# Side-chain swaps in a minibinder against a rhodanese domain-containing protein

The target is a rhodanese domain-containing protein.

Target sequence: MANQVQDLTPDEVAKGVAEGRYLLVDVREPNEVEAEAYPYGVVVPLSTFDPKAIPDPAGKEVVFACRSGKRSVTASLAAQAAGLPYDKHLAGGMLGWKAAGLPSKVGG

Starting binder: SNLFKRFSERPAGFSEKTVERLRRYVDRVFIEESYDEESEDPYEPQYVLVIYERRGRPGFVIVRVKPGMSRREIIEEIIKKLEAQ

The predicted pose of the binder on its target:
Amino acid sequence: MANQVQDLTPDEVAKGVAEGRYLLVDVREPNEVEAEAYPYGVVVPLSTFDPKAIPDPAGKEVVFACRSGKRSVTASLAAQAAGLPYDKHLAGGMLGWKAAGLPSKVGG
Amino acid sequence: SNLFKRFSERPAGFSEKTVERLRRYVDRVFIEESYDEESEDPYEPQYVLVIYERRGRPGFVIVRVKPGMSRREIIEEIIKKLEAQ
């Protein structure tokens, strides 16, 4: 399973987004996103996961993300089952993102 | 491409009897359990992904596992979602 989903570090993802190479797709549930969000990308919750809800990446590579890096692997596997080449995820999720010193949007 | 060559055909965490039940709905099946070590119950999956093939067409369903949900209840939810496909 691990060989079918590529782990990307927070710094790799942040750089790739800044360079226009990655589209971050957060698969956490809405209440989690409302509490703390990634600074960019789109939200497609895993509980009702529909790969067709992911916007056309327009030449970017999709990178799945979640809280700890577990659900994002599940999302990648599901997308690949649907015939999409989305084999990348943010290792460590929001927890790893913050540990790397990257910004998040804290809401309420 | 052949989706099932990427995944083990042995369902994780589910008995042969359970797999046979699912094959009443689909031709081939693979089940992946997703755990969260920081959840209230790290020894039970939080999500169950079912990847299947039906009449040559690949598909998937995902079941969100609620606290206290039994393996039997998870299977019934999988079947319900497969019936809705």
């Amino acid at each position: 399973m691990a060989n079918q989903v590529q782990d990307l570090t927070p710094d790799e993802v942040a750089k790739g987004v800044a360079e226009g190479r990655y589209l971050l797709v957060d698969v956490r549930e809405p209440n989690e996103v409302e509490a703390e969000a990634y600074p960019y990308g789109v939200v497609v919750p895993l509980s009702t996961f529909d790969p067709k809800a992911i916007p056309d990446p327009a030449g970017k590579e999709v990178v799945f993300a979640c809280r700890s890096g577990k659900r994002s692997v599940t999302a990648s596997l599901a997308a690949q089952a649907a015939g999409l080449p989305y084999d990348k995820h943010l290792a460590g999720g929001m927890l790893g993102w913050k540990a790397a010193g990257l910004p998040s949007k804290v809401g309420g | 491409s052949n989706l099932f060559k990427r995944f083990s055909e042995r369902p994780a965490g589910f008995s042969e009897k359970t797999v046979e039940r699912l094959r009443r709905y689909v031709d081939r099946v693979f089940i992946e359990e997703s755990y969260d070590e920081e959840s209230e119950d790290p020894y039970e999956p939080q999500y169950v992904l079912v990847i299947y093939e039906r009449r040559g067409r690949p598909g998937f369903v995902i079941v969100r596992v609620k606290p206290g949900m039994s393996r039997r209840e998870i299977i019934e939810e999988i079947i319900k979602k497969l019936e809705a496909q």

All structures and binding outcomes here are computer predictions, not measurements.

## 1. Ile62 to Asp

Q: What happens when the starting binder takes the swap Ile62 to Asp?

A: The variant ranks far lower, so the start remains the running best. Ile62, on the third strand, rests against target Leu46 and Phe49, and with Asp the binder cannot be placed reliably. Burying a charge against these nonpolar side chains is probably too costly.

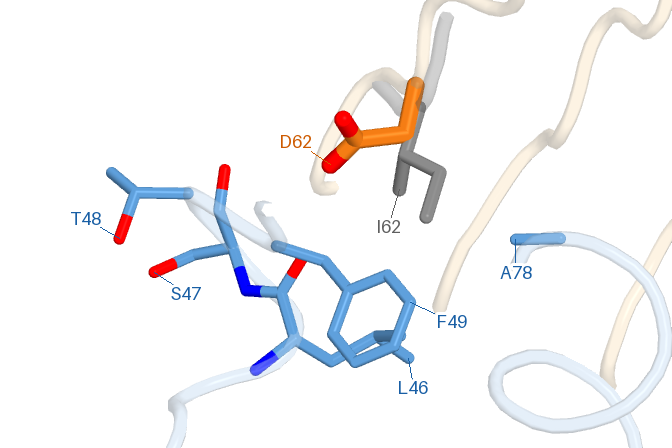
Ile62 to Asp, overlaid on the earlier pose near target Leu46 and Phe49, with the old side chain gray, the new one orange and target residues blue. Throughout, dashed lines are the polar contacts of just the one model drawn; only those that persist from model to model count as bonds in the text.

## 2. Tyr47 to Phe

Q: How does Tyr47 to Phe, on the binder's second strand, fare?

A: It ranks about the same and is not kept. The hydrogen bond to target Glu29 and the contact with target Arg71 disappear, but the ring still meets target Leu46 and Ser47. The hydroxyl seems dispensable.

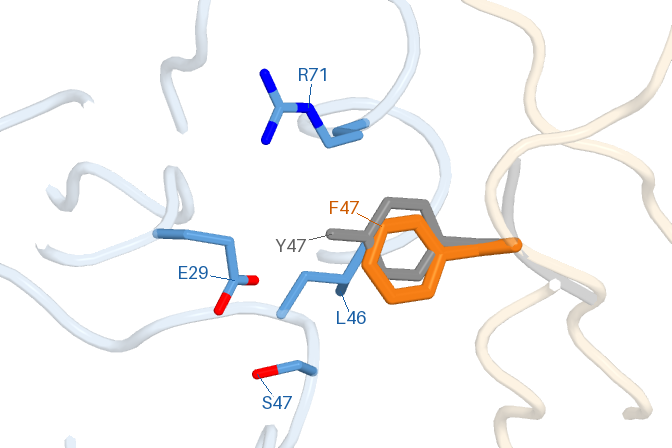
Tyr47 to Phe beside target Glu29, Leu46, Ser47 and Arg71.

## 3. Asp36 to Leu and Leu49 to Phe

Q: What about Asp36 to Leu in a binder loop, with Leu49 to Phe on the second strand?

A: The calculation disfavors the pair. Leu36 cannot keep Asp's salt bridge to target Arg67, while Phe49 retains target Thr74 and Ala78 but loses Leu77. The binder shifts, and its Glu38 also stops bridging to Arg67. Lost charge or added bulk could be responsible.

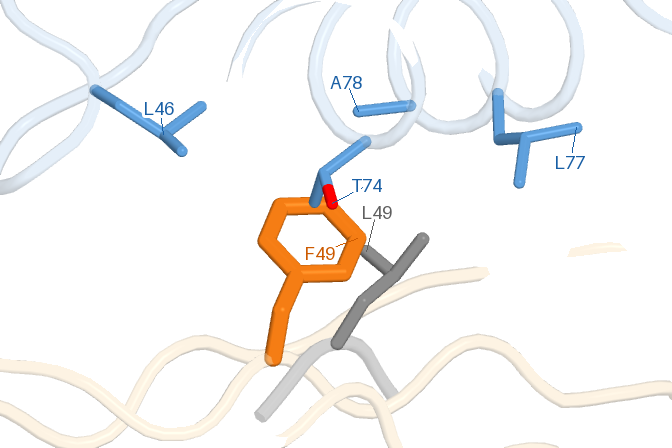
Leu49 to Phe near target Thr74, Leu77 and Ala78.

## 4. Ile51 to Phe and Arg64 to Asn

Q: What follows from Ile51 to Phe and Arg64 to Asn, on the binder's second and third strands?

A: The variant ranks far lower and has no dependable docked position. Ile51 normally sits against target Ala81, and Arg64 forms a salt bridge with target Glu29. A ring may crowd the first site and neutral Asn cannot replace the charge, but the effects are not separated.

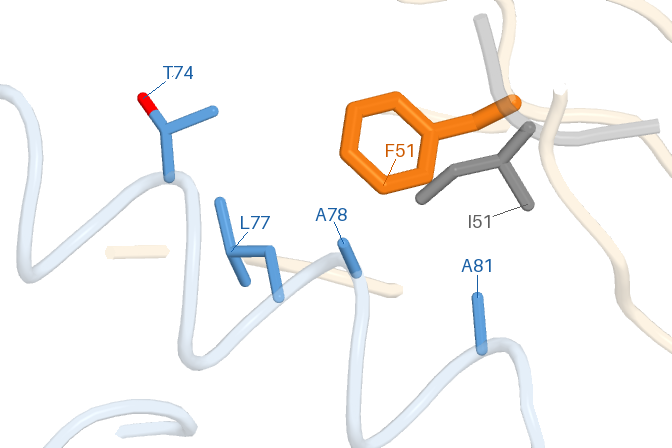
Ile51 to Phe near target Leu77, Ala78 and Ala81.

## 5. Glu37 to Gln

Q: Where does the binder loop swap Glu37 to Gln rank?

A: About level with the running best, which stays. Glu37 only grazes target Lys70 and Gln makes no lasting contact, so this charge appears to contribute little.

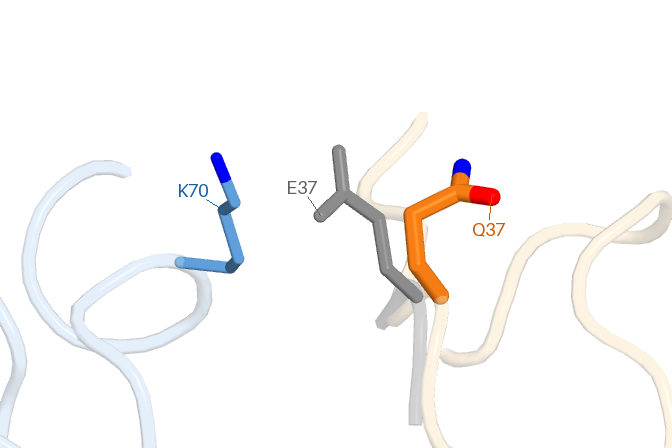
Glu37 to Gln beside target Lys70.

## 6. Phe7 to Met and Ser34 to Tyr

Q: How does the binder respond to Phe7 to Met in its first helix, plus Ser34 to Tyr in a loop?

A: It ranks lower. Met7 gives up the ring's packing against target Gln4 and Leu77. Tyr34 merely brushes target Thr74, where Ser makes a hydrogen bond. Either loss could matter.

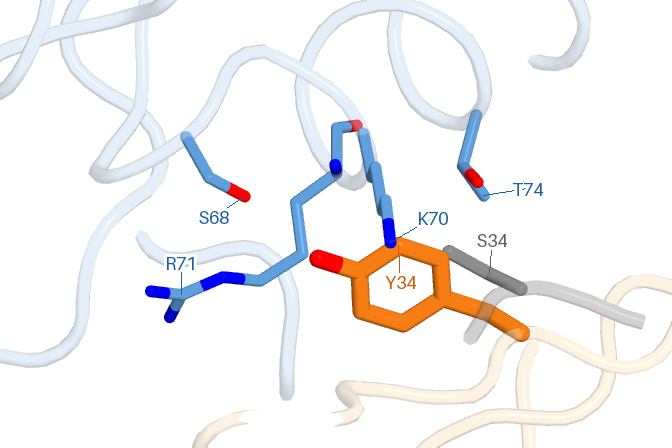
Ser34 to Tyr near target Lys70, Arg71 and Thr74.

## 7. Glu32 to His and Tyr47 to Phe

Q: What if Glu32 to His, on the binder's first strand, accompanies Tyr47 to Phe?

A: The pair is favored by the calculation and becomes the running best. Glu32 hardly reaches target Leu77, whereas His lies against both Leu77 and Thr74 and hydrogen-bonds to the latter. Phe47 keeps its packing with target Leu46, Ser47 and Arg71. Since Phe47 alone changes little, His32 probably supplies the gain.

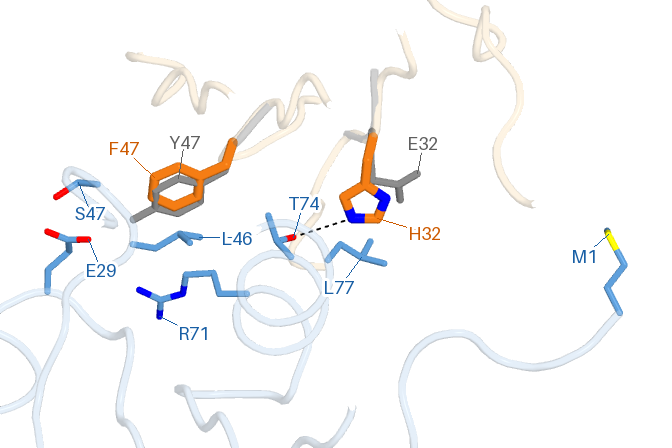
Glu32 to His and Tyr47 to Phe, with target Leu46, Ser47, Arg71, Thr74 and Leu77.

## 8. Ala12 to Gly

Q: What does Ala12 to Gly do in a binder loop?

A: It ranks higher and is carried forward. Neither residue holds a target contact. Elsewhere, binder Arg6 gains a backbone hydrogen bond to target Gln4 and binder Phe30 meets target Met1, while binder Ser34 loses its bond to target Thr74. Glycine's flexibility may let the binder settle differently.

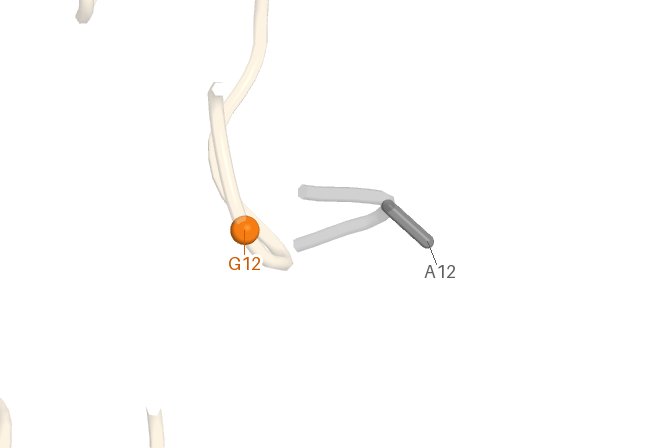
Ala12 to Gly, with the old binder overlaid on the new pose and no target residue near enough to draw.

## 9. Glu44 to Asp and Gln46 to Arg

Q: How do the binder loop swaps Glu44 to Asp and Gln46 to Arg fare together?

A: The calculation favors them, and both join the running best. Unlike Glu, Asp44 forms salt bridges with target Arg67 and Arg71 and a hydrogen bond to Ser68. Binder position 46 has no stable contact before or after.

Binder Asp41 and Tyr43 now engage target Arg67, and binder Pro45 meets target Arg71, although binder Asp36 and Glu37 lose their salt bridges. The shorter acid plausibly seats the loop on this positive patch, but neither swap is tested alone.

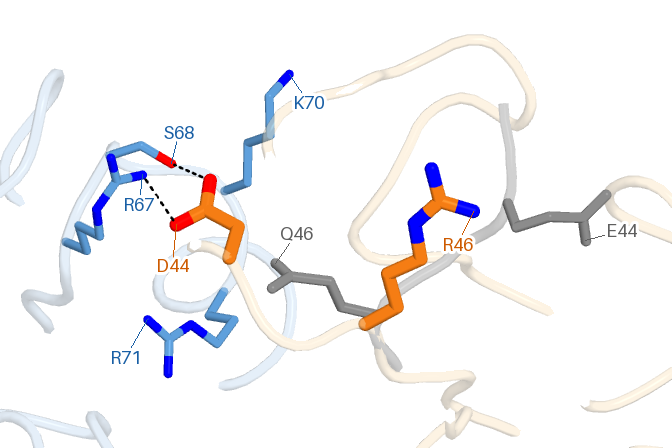
Glu44 to Asp and Gln46 to Arg near target Arg67, Ser68 and Arg71, with the old binder overlaid on the new pose.

## 10. Ser8 to Gly and Arg71 to Lys

Q: What about Ser8 to Gly in a loop, with Arg71 to Lys in the binder's own third helix?

A: This variant ranks higher, and both swaps are kept. Ser8 only skims target Met1, Gly8 has no steady partner, and binder position 71 has none either way. Binder His32 gains packing with target Val73, and binder Asp36 a salt bridge to target Lys70. The benefit looks indirect, and its source is unclear.

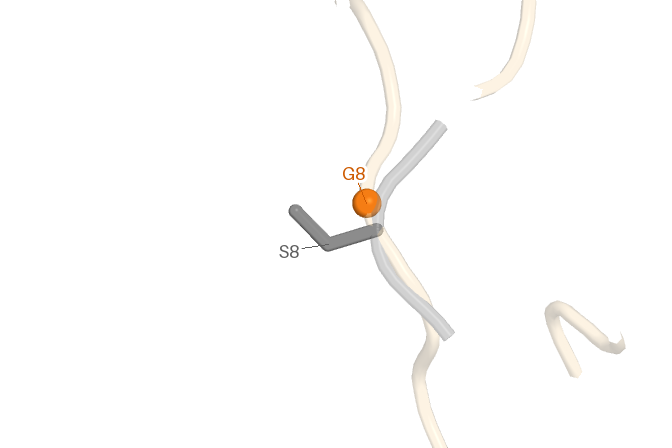
Ser8 to Gly, with no target residue close enough to show.

## 11. His32 to Leu

Q: What is the effect of His32 to Leu on the binder's first strand?

A: The swap is strongly disfavored by the calculation. Leu keeps target Leu77 but loses Val73 and Thr74, including the hydrogen bond. Binder Asp44 also loses its bridge to target Arg67. A purely nonpolar side chain apparently cannot replace the polar ring.

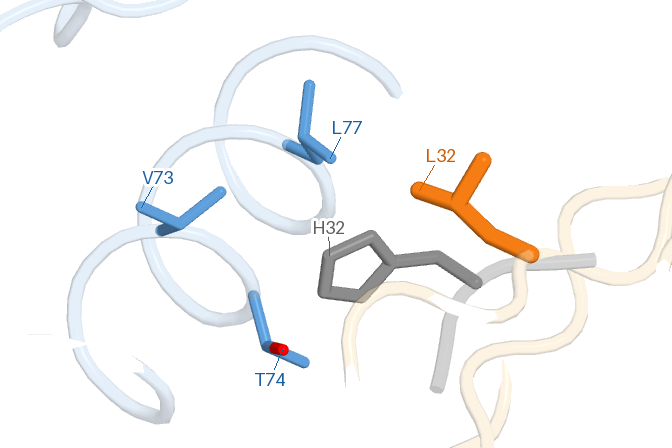
His32 to Leu beside target Val73, Thr74 and Leu77.

## 12. Thr18 to Lys and Tyr43 to Asn

Q: How do Thr18 to Lys, in the binder's second helix, and the loop swap Tyr43 to Asn affect the ranking?

A: It is essentially unchanged, and neither is kept. Position 18 stays out of the interface, and Asn43 leans on target Arg67 as Tyr does, suggesting that this contact needs no ring.

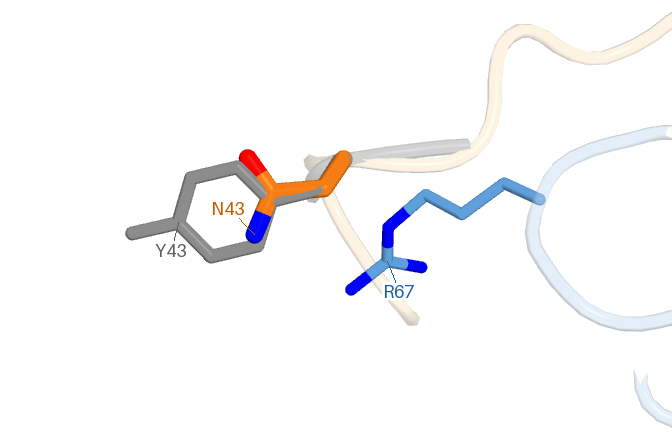
Tyr43 to Asn beside target Arg67.

## 13. His32 to Tyr and Ile62 to Ala

Q: What comes of the binder strand swaps His32 to Tyr and Ile62 to Ala?

A: Together they rank far lower. Tyr32 covers target Val73, Thr74 and Leu77 and adds Met1, but lacks the hydrogen bond to Thr74. Ala62 seems too short to reach target Leu46 and Phe49. Both losses may contribute.

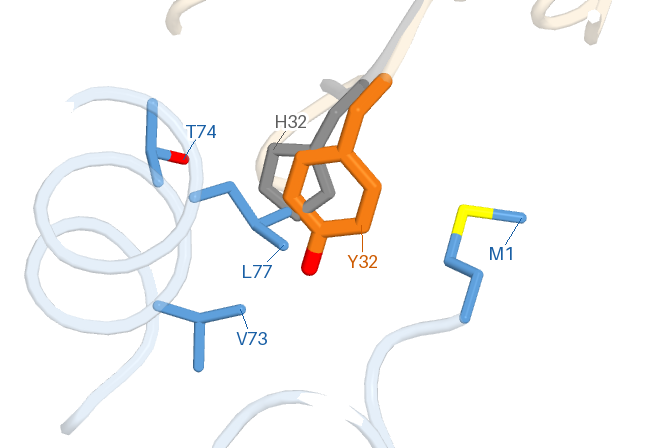
His32 to Tyr near target Met1, Val73, Thr74 and Leu77.

## 14. Ser34 to Val

Q: How does the binder loop swap Ser34 to Val compare with the running best?

A: It ranks lower. Ser34 by now rests against target Arg71, a contact Val does not keep. Binder His32 loses target Val73 and its hydrogen bond to Thr74, and binder Asp36 loses its bridge to target Lys70. The branched side chain may unsettle its neighbors.

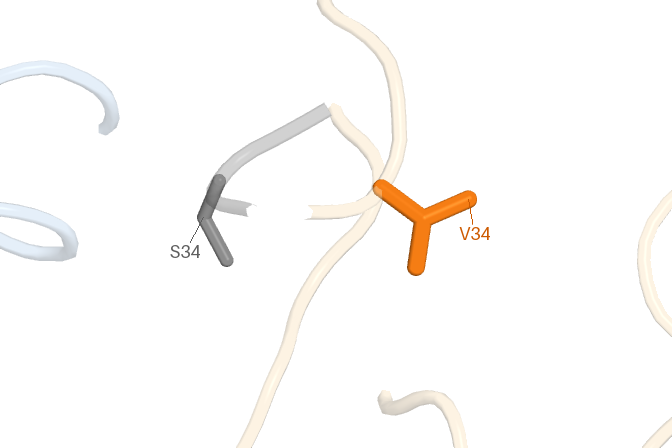
Ser34 to Val, with the old binder overlaid on the new pose and no target residue within drawing range.

## 15. Phe47 to Ser and Ile51 to Val

Q: What if the binder's second strand takes Phe47 to Ser and Ile51 to Val?

A: The calculation disfavors the combination. Ser47 scarcely reaches target Leu46, whereas Phe spans target Leu46, Ser47 and Arg71. Val51 keeps target Ala81 but loses Leu77, and binder Asp44 stops bridging to target Arg71. The smaller side chains probably leave the interface underfilled.

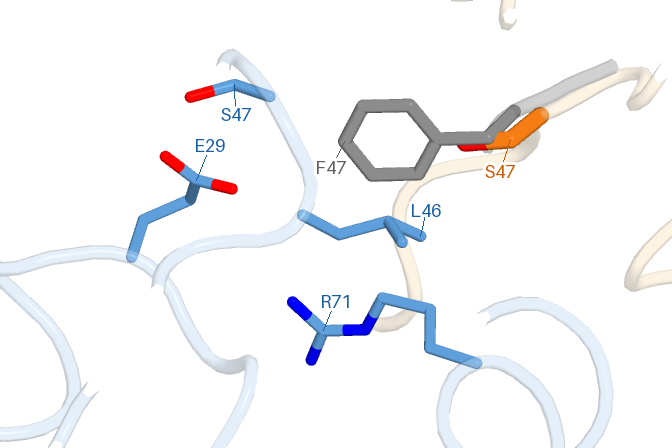
Phe47 to Ser near target Leu46, Ser47 and Arg71.

## 16. Ser34 to Tyr

Q: How does the binder fare with Ser34 to Tyr alone?

A: It ranks far below the running best. Tyr loses serine's contact with target Arg71 and finds no replacement, while binder His32 and Asp36 suffer the same losses as with Val34. The larger drop suggests there is little room here.

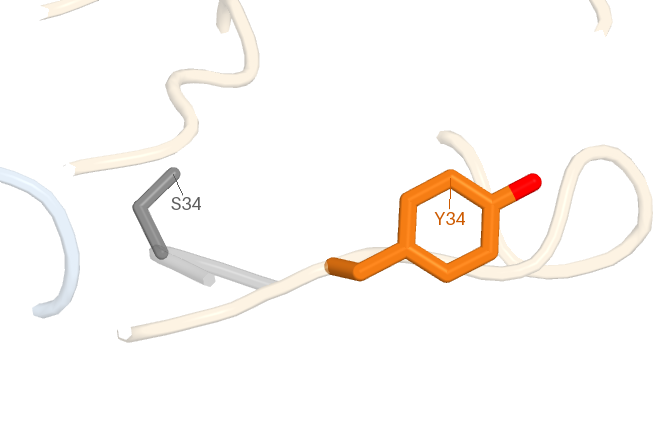
Ser34 to Tyr, with the old binder overlaid on the new pose and no target residue near enough to appear.

## 17. Arg6 to Leu and Ser34 to Leu

Q: What happens with Arg6 to Leu in the binder's first helix, plus Ser34 to Leu?

A: The calculation strongly disfavors the pair. Leu6 trades a hydrogen bond to target Gln80 for packing against Gln4 and Leu77. Leu34 meets target Val73 instead of Arg71, and binder His32 again loses Val73 and its bond to target Thr74. This fits crowding at position 34, though Leu6 may share the blame.

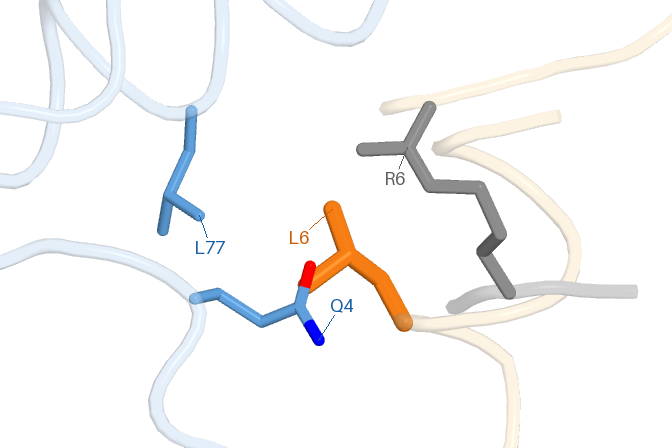
Arg6 to Leu near target Gln4 and Leu77, with the old binder overlaid on the new pose.

## What the predictions favor

The best design overall is variant 10: SNLFKRFGERPGGFSEKTVERLRRYVDRVFIHESYDEESEDPYDPRFVLVIYERRGRPGFVIVRVKPGMSKREIIEEIIKKLEAQ

It ranks far higher than the start and has a confidently predicted interface. It carries Ser8 to Gly, Ala12 to Gly, Glu32 to His, Glu44 to Asp, Gln46 to Arg, Tyr47 to Phe and Arg71 to Lys.

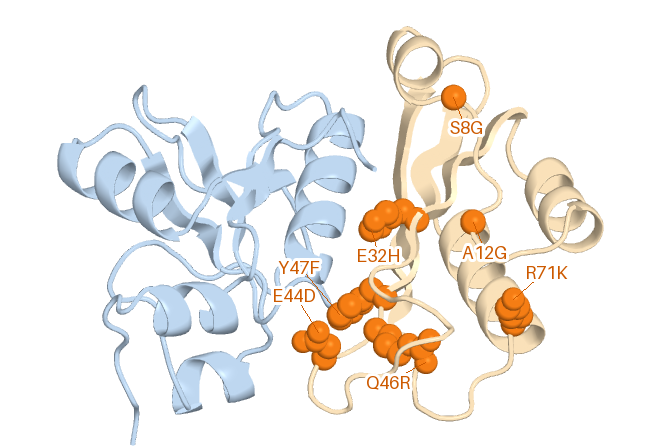
The final complex, with the target pale blue, the binder pale orange and side chains that differ from the start as orange spheres.

The predictions favor a nonpolar strand face, with binder Phe47, Leu49, Ile51, Phe60 and Ile62 covering target Leu46, Phe49, Leu77, Ala78 and Ala81. Binder Leu3 and Phe7 add packing from the first helix, and position 47 accepts either Phe or Tyr.

Beside that face, they favor binder His32, which both packs against and hydrogen-bonds to target Thr74, and a small Ser at 34. Acidic binder residues Asp36, Asp41 and Asp44 complement the positive patch of target Arg67, Lys70 and Arg71. Gly at binder position 12 appears to help indirectly.

For predicted binding, the clearest things to avoid are Asp at binder position 62, Leu at 32 and larger side chains at 34. Paired swaps also suggest, less firmly, avoiding rings at 49 and 51 and smaller side chains at 47, 51 and 62.